# Tuning a nanobody against a HigA antidote protein

The target was a HigA-family addiction module antidote protein from unclassified Candidatus Rokubacteria, or possibly one domain of it: MKPRHPIHPGEILLEEFLRPAGLHQRQLAAKLGWTAAKLNELVKGKRGVTADSALDLAKALGTSPELWMNLQMMWDLRRAEIRRKAS

The starting binder was a 117-residue nanobody: QVQLQESGGGLVEAGGSLRLSCLGSGLISSLRSVGWFRQAPGKEREFVASIKSRDGRTNYADSVKGRFTISRDNAKNTVYLQMSSLKPEDTAVYYCAGLDRNITFVWGQGTQVTVSS

Backbone model:
Amino acid sequence: MKPRHPIHPGEILLEEFLRPAGLHQRQLAAKLGWTAAKLNELVKGKRGVTADSALDLAKALGTSPELWMNLQMMWDLRRAEIRRKAS
Amino acid sequence: QVQLQESGGGLVEAGGSLRLSCLGSGLISSLRSVGWFRQAPGKEREFVASIKSRDGRTNYADSVKGRFTISRDNAKNTVYLQMSSLKPEDTAVYYCAGLDRNITFVWGQGTQVTVSS
């Protein structure tokens, strides 16, 4: 069962890393050297992942930076497709 | 600095069971949380299950609820994933992961699980 559209990278971060590990946003933000606001905006889908942010996340979470960039690319592409259909 | 090593993967028929083990080089109880992720070919790594060290609370992905059980045996320094009612879509490399007290995720090398139809 594949989702009909991609999931925002912030949702993956929250639901697959933060919640299962019991890791609070403030703790991860401090580790990343980010403000709490920056991390919260990402988790809420109000901020995208840049290449620099992907590198930071990869280092802290032990993932590839491409994981985060691919999620962002799929999100951006799907949003554009939806926008073009709605106009 | 705890290192994690998975074992117990293999080939199993659909409907069958397997138990995966995750052994730590240091005390697994020193990790805040230990869990399992999996990655199927051509897909991104996804969460499967976790267990918290402090209270033993477990969490499961919806796709495995009711079929998989995570548990911890501190005397053996091991976290287990009991997999039952296996389906071909459960085929993946399964990774043990832990969150240490320095907010760093540590990962094992992975063990292949293949479910034949």

The site consisted of helical residues and neighboring loops. The nanobody's Phe37 and Phe47, both in the framework, lay against target Glu16, Phe17 and Pro20, while its CDR1 and CDR2 loops met target Ala21 and Pro20. CDR3 covered target Phe17, Ala21, Leu23 and Leu61 and hydrogen-bonded to target Lys31. Just beyond that loop, Trp107 bonded to the backbone of target Leu61 and Gly62.

Numbering runs sequentially along each chain, with no antibody scheme, and residues belong to the nanobody unless marked as the target's. All structures and binding changes here came from computer predictions, not measurements. Each mutant was built on the incumbent, the best design so far, and compared with it.

## The hydrophobic patch and its rim

The first mutant combined S33W and F105Y. Ser33 had rested on target Ala21, and Phe105 on target Phe17, Ala21, Leu23 and Leu61. The pair was predicted to be damaging. No reliable binding arrangement emerged; tryptophan may have been too bulky for a serine's place, but neither mutation was tested alone.

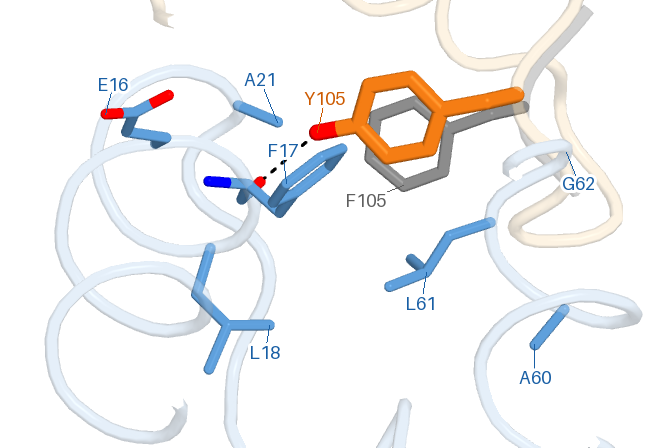
F105Y near target Phe17, Ala21 and Leu61, with the old side chain in gray, the new one in orange and target residues in blue. Throughout, dashed lines are the polar contacts of just the one model drawn; a bond that most other predictions lack is treated as absent in the text.

Next, K52Y replaced a CDR2 lysine that grazed target Arg19 through Gly22, while F105I replaced the ring on the hydrophobic patch. The prediction was that this would be harmful. The mutant could not be placed with confidence, possibly because isoleucine covered less of the patch.

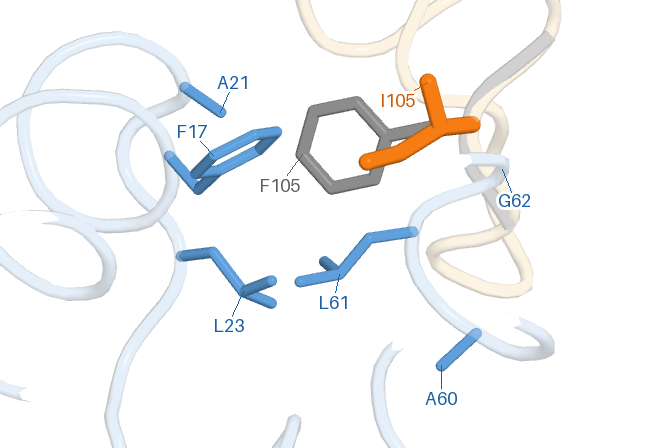
F105I laid onto the earlier design's pose, beside target Phe17, Leu23 and Leu61.

S33L and K52Q changed the serine on target Ala21 and the lysine skimming the same stretch. They were predicted to be damaging, and the pose was uncertain. Since Phe105 was intact, the rim itself appeared sensitive, perhaps to extra bulk at position 33.

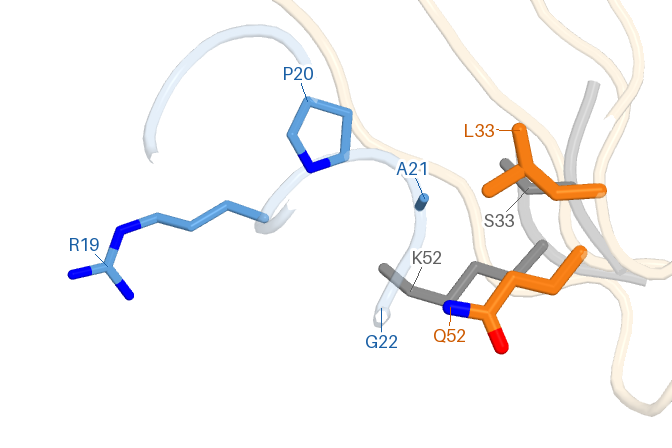
K52Q and S33L beside target Arg19, Pro20, Ala21 and Gly22.

R32K altered a CDR1 arginine that brushed target Gly22, Leu23 and Gln27, and F105Y added a hydroxyl to the ring on the patch. This mutant was predicted to be tolerated, leaving the incumbent in place. Lys32 brushed only target Gln27. Tyr105 kept target Phe17 and Leu61, lost Ala21 and Leu23, and hydrogen-bonded to the backbone of target Phe17 and, through its own backbone, Ala60. Asn59 also settled against target Pro20. New bonds may have offset lost packing, which made S33W the likelier culprit in the first mutant.

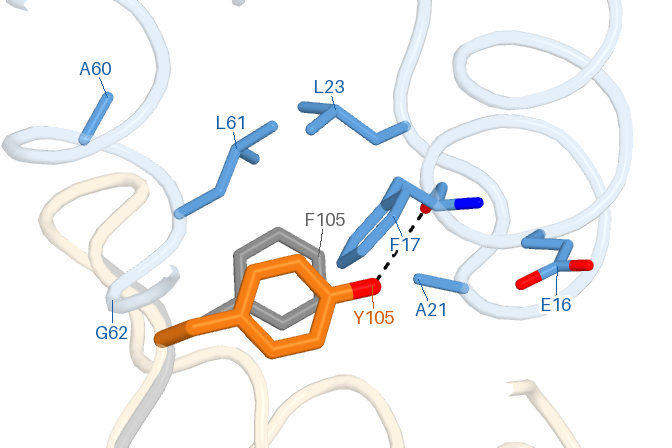
F105Y among target Phe17, Ala21, Leu23, Ala60 and Leu61.

## CDR3 and target Lys31

R101P and N102D changed neighbors in CDR3. Arg101 had no lasting contact with the target, and the backbone of Asn102 bonded to target Lys31. Together they were predicted to be harmless, and were not kept. Asp102 retained that bond and added a salt bridge to the lysine, though the rigid proline may have canceled any benefit.

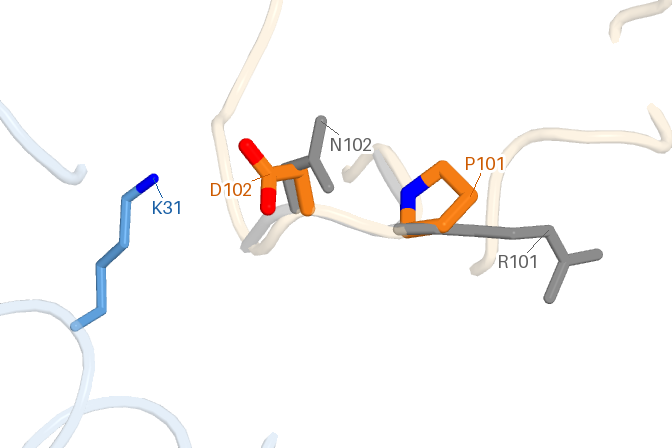
N102D and R101P beside target Lys31.

Another mutant carried N102Y, at the asparagine bonded to target Lys31, and F105E, at the ring on the patch. It was predicted to be harmful and gave no dependable pose. Burying a charged glutamate among nonpolar side chains was a plausible cause, although the tyrosine could have contributed.

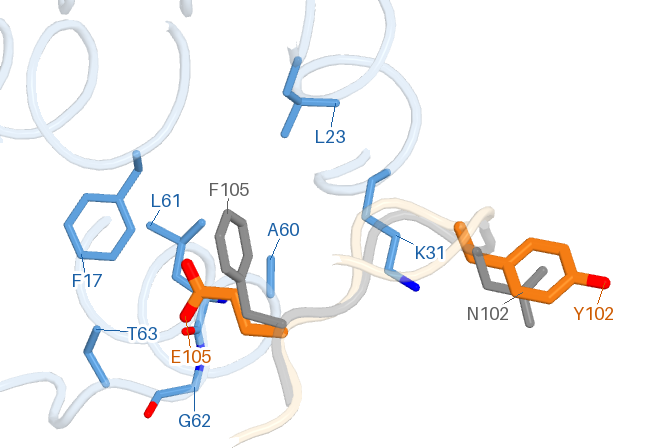
F105E and N102Y laid onto the earlier design's pose, with target Phe17, Leu23, Lys31 and Leu61.

R101S and N102D replaced the noncontacting arginine and the asparagine at target Lys31. This combination was predicted to be advantageous and became the incumbent. Asp102 again made both the backbone bond and the salt bridge, while Ser101 made no steady contact. Only serine in place of proline distinguished it from the earlier Asp102 mutant, suggesting that loop flexibility or shape mattered.

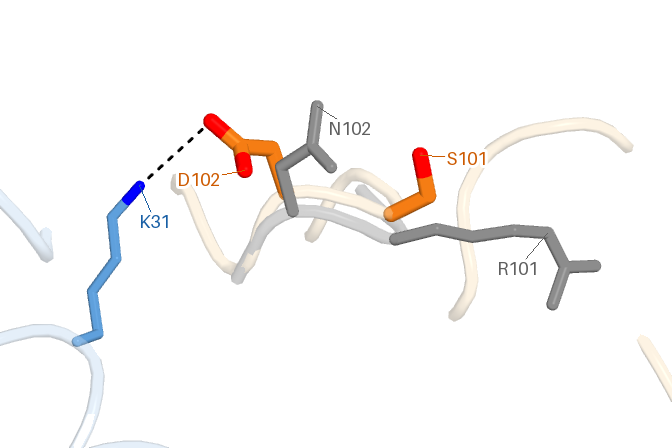
N102D and R101S beside target Lys31.

## The loops around target Pro20 and Ala21

In CDR2, K52I replaced the lysine that grazed target Arg19 through Gly22, and R57K replaced an arginine with no steady partner. The pair was predicted to be strongly advantageous, and both were carried forward. Ile52 packed against target Ala21, whereas Lys57 stayed out of contact. A compact hydrophobic side chain probably suited alanine's methyl group better than a flexible, charged one, though the two mutations were not separated.

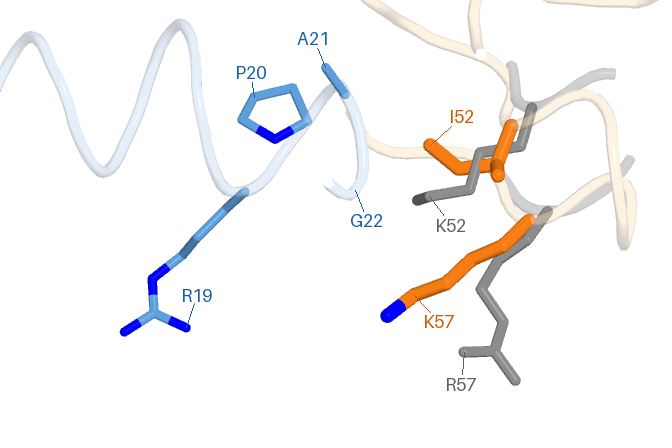
K52I and R57K with target Arg19, Pro20, Ala21 and Gly22.

S33R and S50V took away two serines: Ser33 on target Ala21, and Ser50, which lay against target Pro20 and bonded to its backbone. The change was predicted to be severely damaging, with no trustworthy pose. Arginine may have crowded the site, and valine had no hydroxyl to preserve the bond.

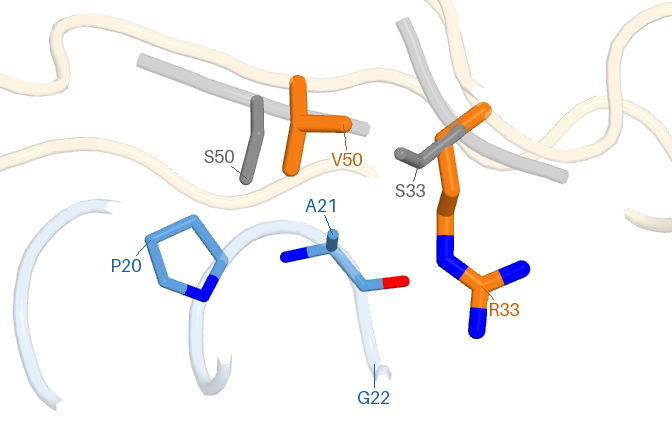
S33R and S50V near target Pro20, Ala21 and Gly22.

R32I came with D55N. Arg32 had lightly touched target Gly22 and Gln27, and Asp55 had no regular contact. The mutant was predicted to be harmful. Ile32 merely brushed target Ala21 and Asn55 remained unengaged, so the contacts explained little.

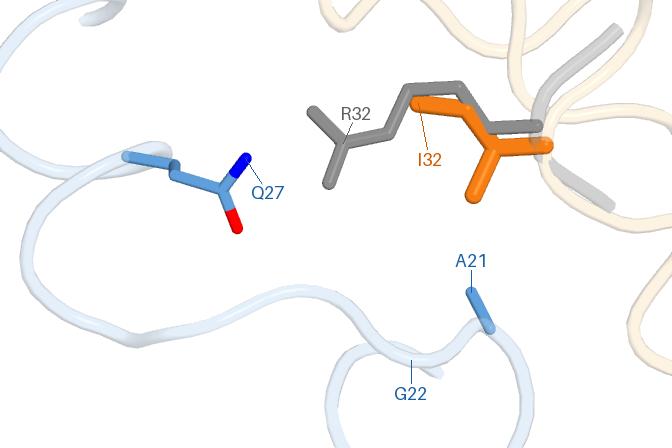
R32I near target Ala21, Gly22 and Gln27.

R32I was then paired with K57R, replacing the same lightly touching arginine and reverting the noncontacting Lys57. This was predicted to be damaging. Ile32 again grazed target Ala21, Arg57 skimmed target Arg19 and Gly22, and Ser33 gained a bond to the backbone of target Ala21. As the shared mutation, R32I was the natural suspect in both setbacks, without being proven responsible.

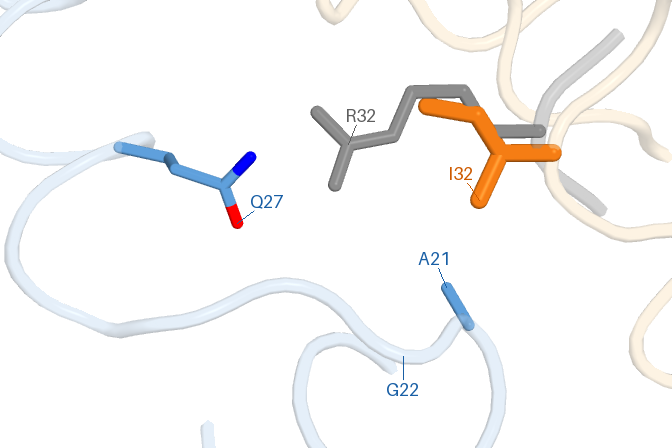
R32I with target Ala21, Gly22 and Gln27.

R32H and L99N changed the arginine near target Gly22 and Gln27 and a CDR3 leucine resting on target Ala21 and Leu23. These mutations were predicted to be harmful. His32 only brushed target Ala21, and Asn99 kept just target Leu23. Phe105 traded target Ala21 for Leu23, and Ile103 reached target Gln27. A polar amide may have been a poor match for this nonpolar spot.

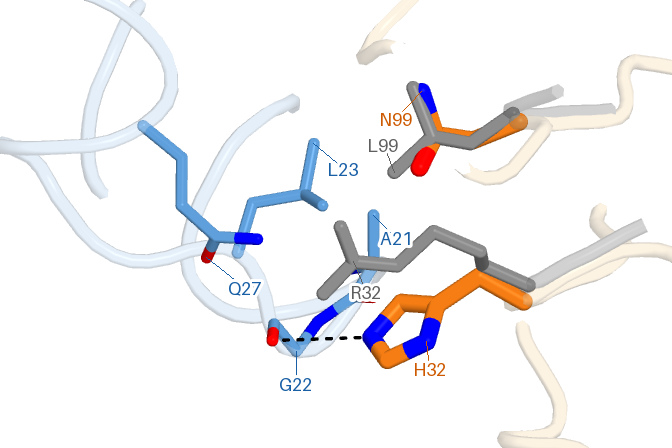
L99N and R32H beside target Ala21, Gly22, Leu23 and Gln27.

## CDR3 between target Leu23, Lys31 and Leu61

D102E and T104P altered two partners of target Lys31: Asp102, with its backbone bond and salt bridge, and the hydrogen-bonded Thr104. They were predicted to be very harmful. No convincing pose was found; proline removed a hydroxyl and may also have distorted the loop.

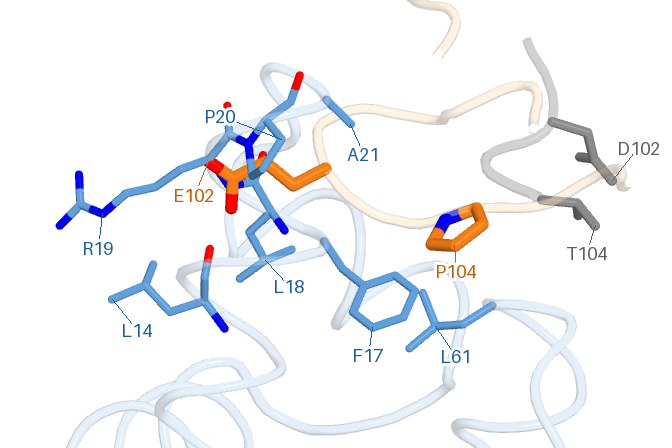
T104P and D102E laid onto the earlier design's pose, with target Phe17, Pro20, Ala21 and Leu61.

D100T changed a residue without steady contacts, and F105Y changed the ring, which by now lay on target Phe17, Ala21 and Leu61 with a backbone bond to target Ala60. The mutant was predicted to be tolerated and was not adopted. Thr100 stayed unengaged, while Tyr105 lost target Ala21 and gained a bond to the backbone of target Phe17. Asn59 bonded to the backbone of target Pro20, and Ile103 met target Leu28. Tyrosine again looked like an even trade.

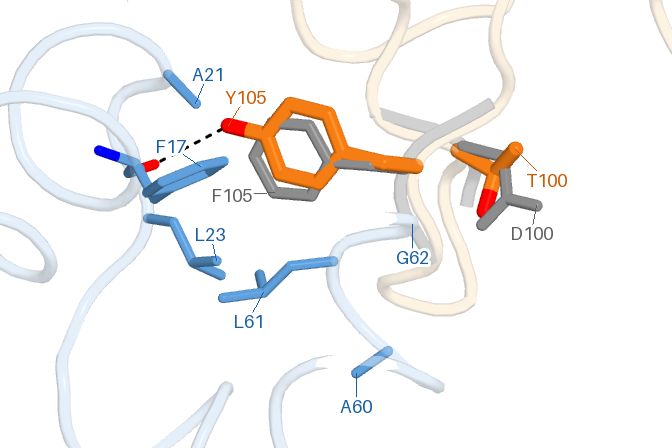
F105Y and D100T with target Phe17, Ala21, Ala60 and Leu61.

N59S and L99V shortened the asparagine on target Pro20 and the leucine on target Ala21 and Leu23. Predicted to be helpful, this mutant became the incumbent. Ser59 stayed on target Pro20, and Val99 kept only target Leu23. Arg32 and Phe105 now packed against that leucine too, with Phe105 leaving target Ala21. Valine may have made room for its neighbors while staying hydrophobic, unlike the earlier asparagine, although Ser59 could share the credit.

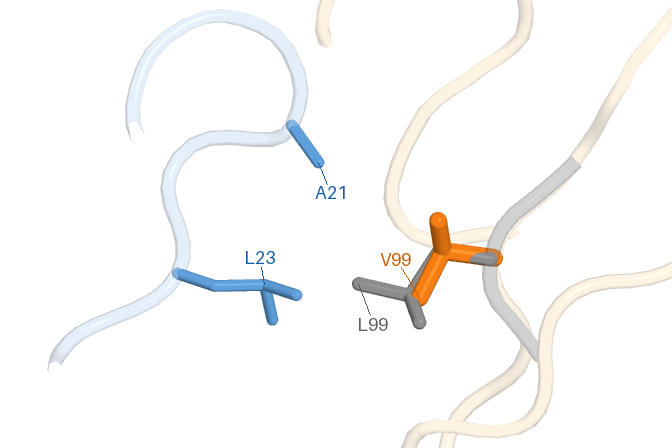
L99V beside target Ala21 and Leu23.

T104L and F105H replaced the threonine bonded to target Lys31 and the ring on target Phe17, Leu23 and Leu61. The result was predicted to be severely damaging, and its pose was unresolved. Losing the hydroxyl and putting a smaller, more polar ring on the patch could both have hurt.

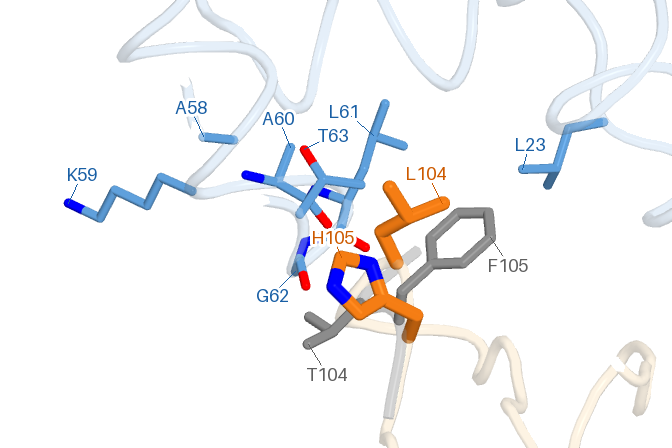
F105H and T104L laid onto the earlier design's pose, near target Leu23, Ala60 and Leu61.

R32F and T104I exchanged the arginine on target Leu23 and the threonine bonded to target Lys31 for hydrophobic residues. This was predicted to be very harmful. Phe32 only skimmed target Leu23 and Gln27, and Ile104 made glancing contact with target Lys31 and Ala60. Added hydrophobicity apparently could not replace the lost packing and hydrogen bond.

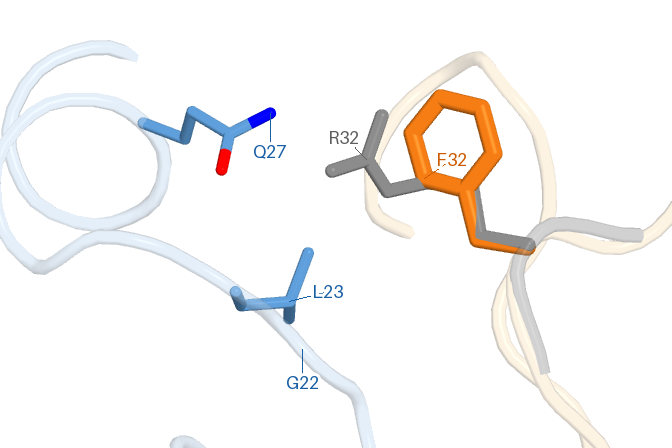
R32F near target Gly22, Leu23 and Gln27.

D102E lengthened the aspartate, which at this stage held target Lys31 only through its backbone, and F105I replaced the ring on target Phe17, Leu23 and Leu61. The combination was predicted to be highly damaging. Glu102 kept the backbone bond, but Ile105 reached only target Leu61, pointing to lost coverage of the patch as the likely cost.

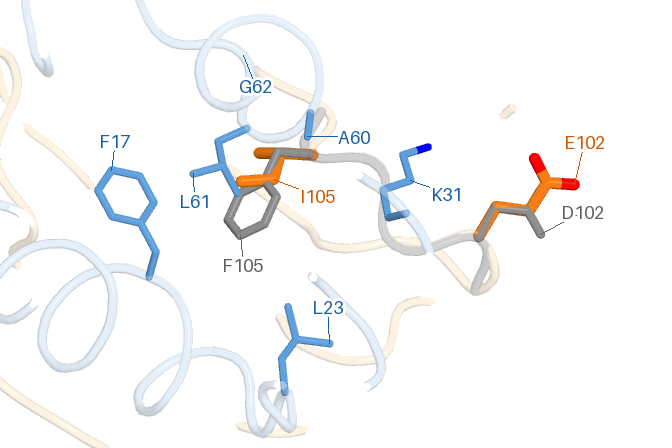
F105I and D102E with target Phe17, Leu23, Lys31 and Leu61.

## The side chains on target Ala21

S33V and I52P changed two residues that both rested on target Ala21. The mutant was predicted to be very harmful. Val33 kept its contact, but Pro52 had no steady partner. Ile103 also left target Lys31, while Arg32 gained a bond to the backbone of target Gly22. Losing the isoleucine's packing, perhaps with a change in CDR2 shape, was a plausible explanation.

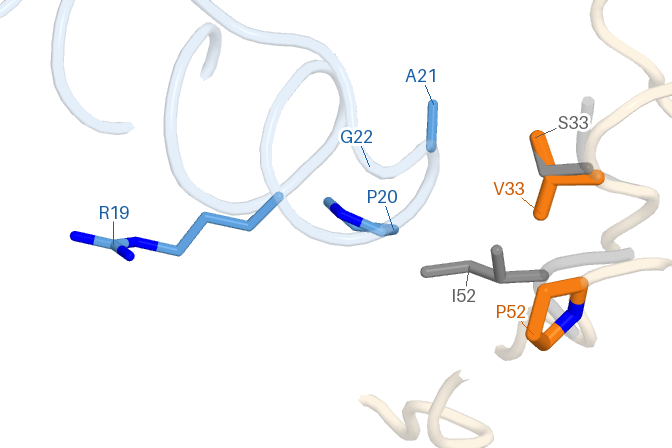
S33V and I52P beside target Arg19, Pro20, Ala21 and Gly22.

## The whole interface

The best design carried K52I, R57K, N59S, L99V, R101S and N102D: QVQLQESGGGLVEAGGSLRLSCLGSGLISSLRSVGWFRQAPGKEREFVASIISRDGKTSYADSVKGRFTISRDNAKNTVYLQMSSLKPEDTAVYYCAGVDSDITFVWGQGTQVTVSS

Together, these mutations were predicted to be strongly advantageous over the start. The interface was modelled with confidence and included a hydrogen bond from framework Glu44 to target Asn70.

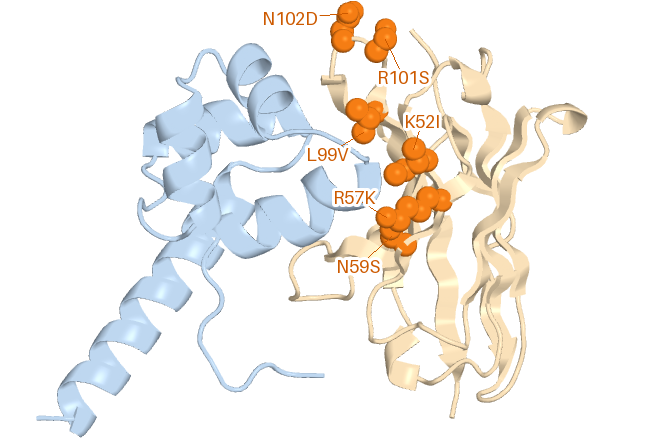
The final complex, with the target in pale blue, the binder in pale orange and side chains that differ from the start as orange spheres.

The predictions favored a hydrophobic center: phenylalanine at 105 over target Phe17, Leu23 and Leu61, with tyrosine tolerated, plus Ile52 on target Ala21 and Val99 on target Leu23. Around it they favored small serines at 33, 50 and 59 against target Ala21 and Pro20, and a long, basic side chain at 32. Target Lys31 was best served by Thr104 and Asp102, with serine preferred over proline at 101, although the salt bridge did not persist in the final model. Phe37, Phe47, Ile103 and Trp107 also carried the interface but were never varied.

Because mutations came in pairs, the warnings remained inferences. The predictions disfavored larger residues at 33, hydrophobic replacements at 32, a polar residue at 99, proline at 52, loss of the hydroxyl at 50 or 104, and isoleucine, histidine or glutamate at 105.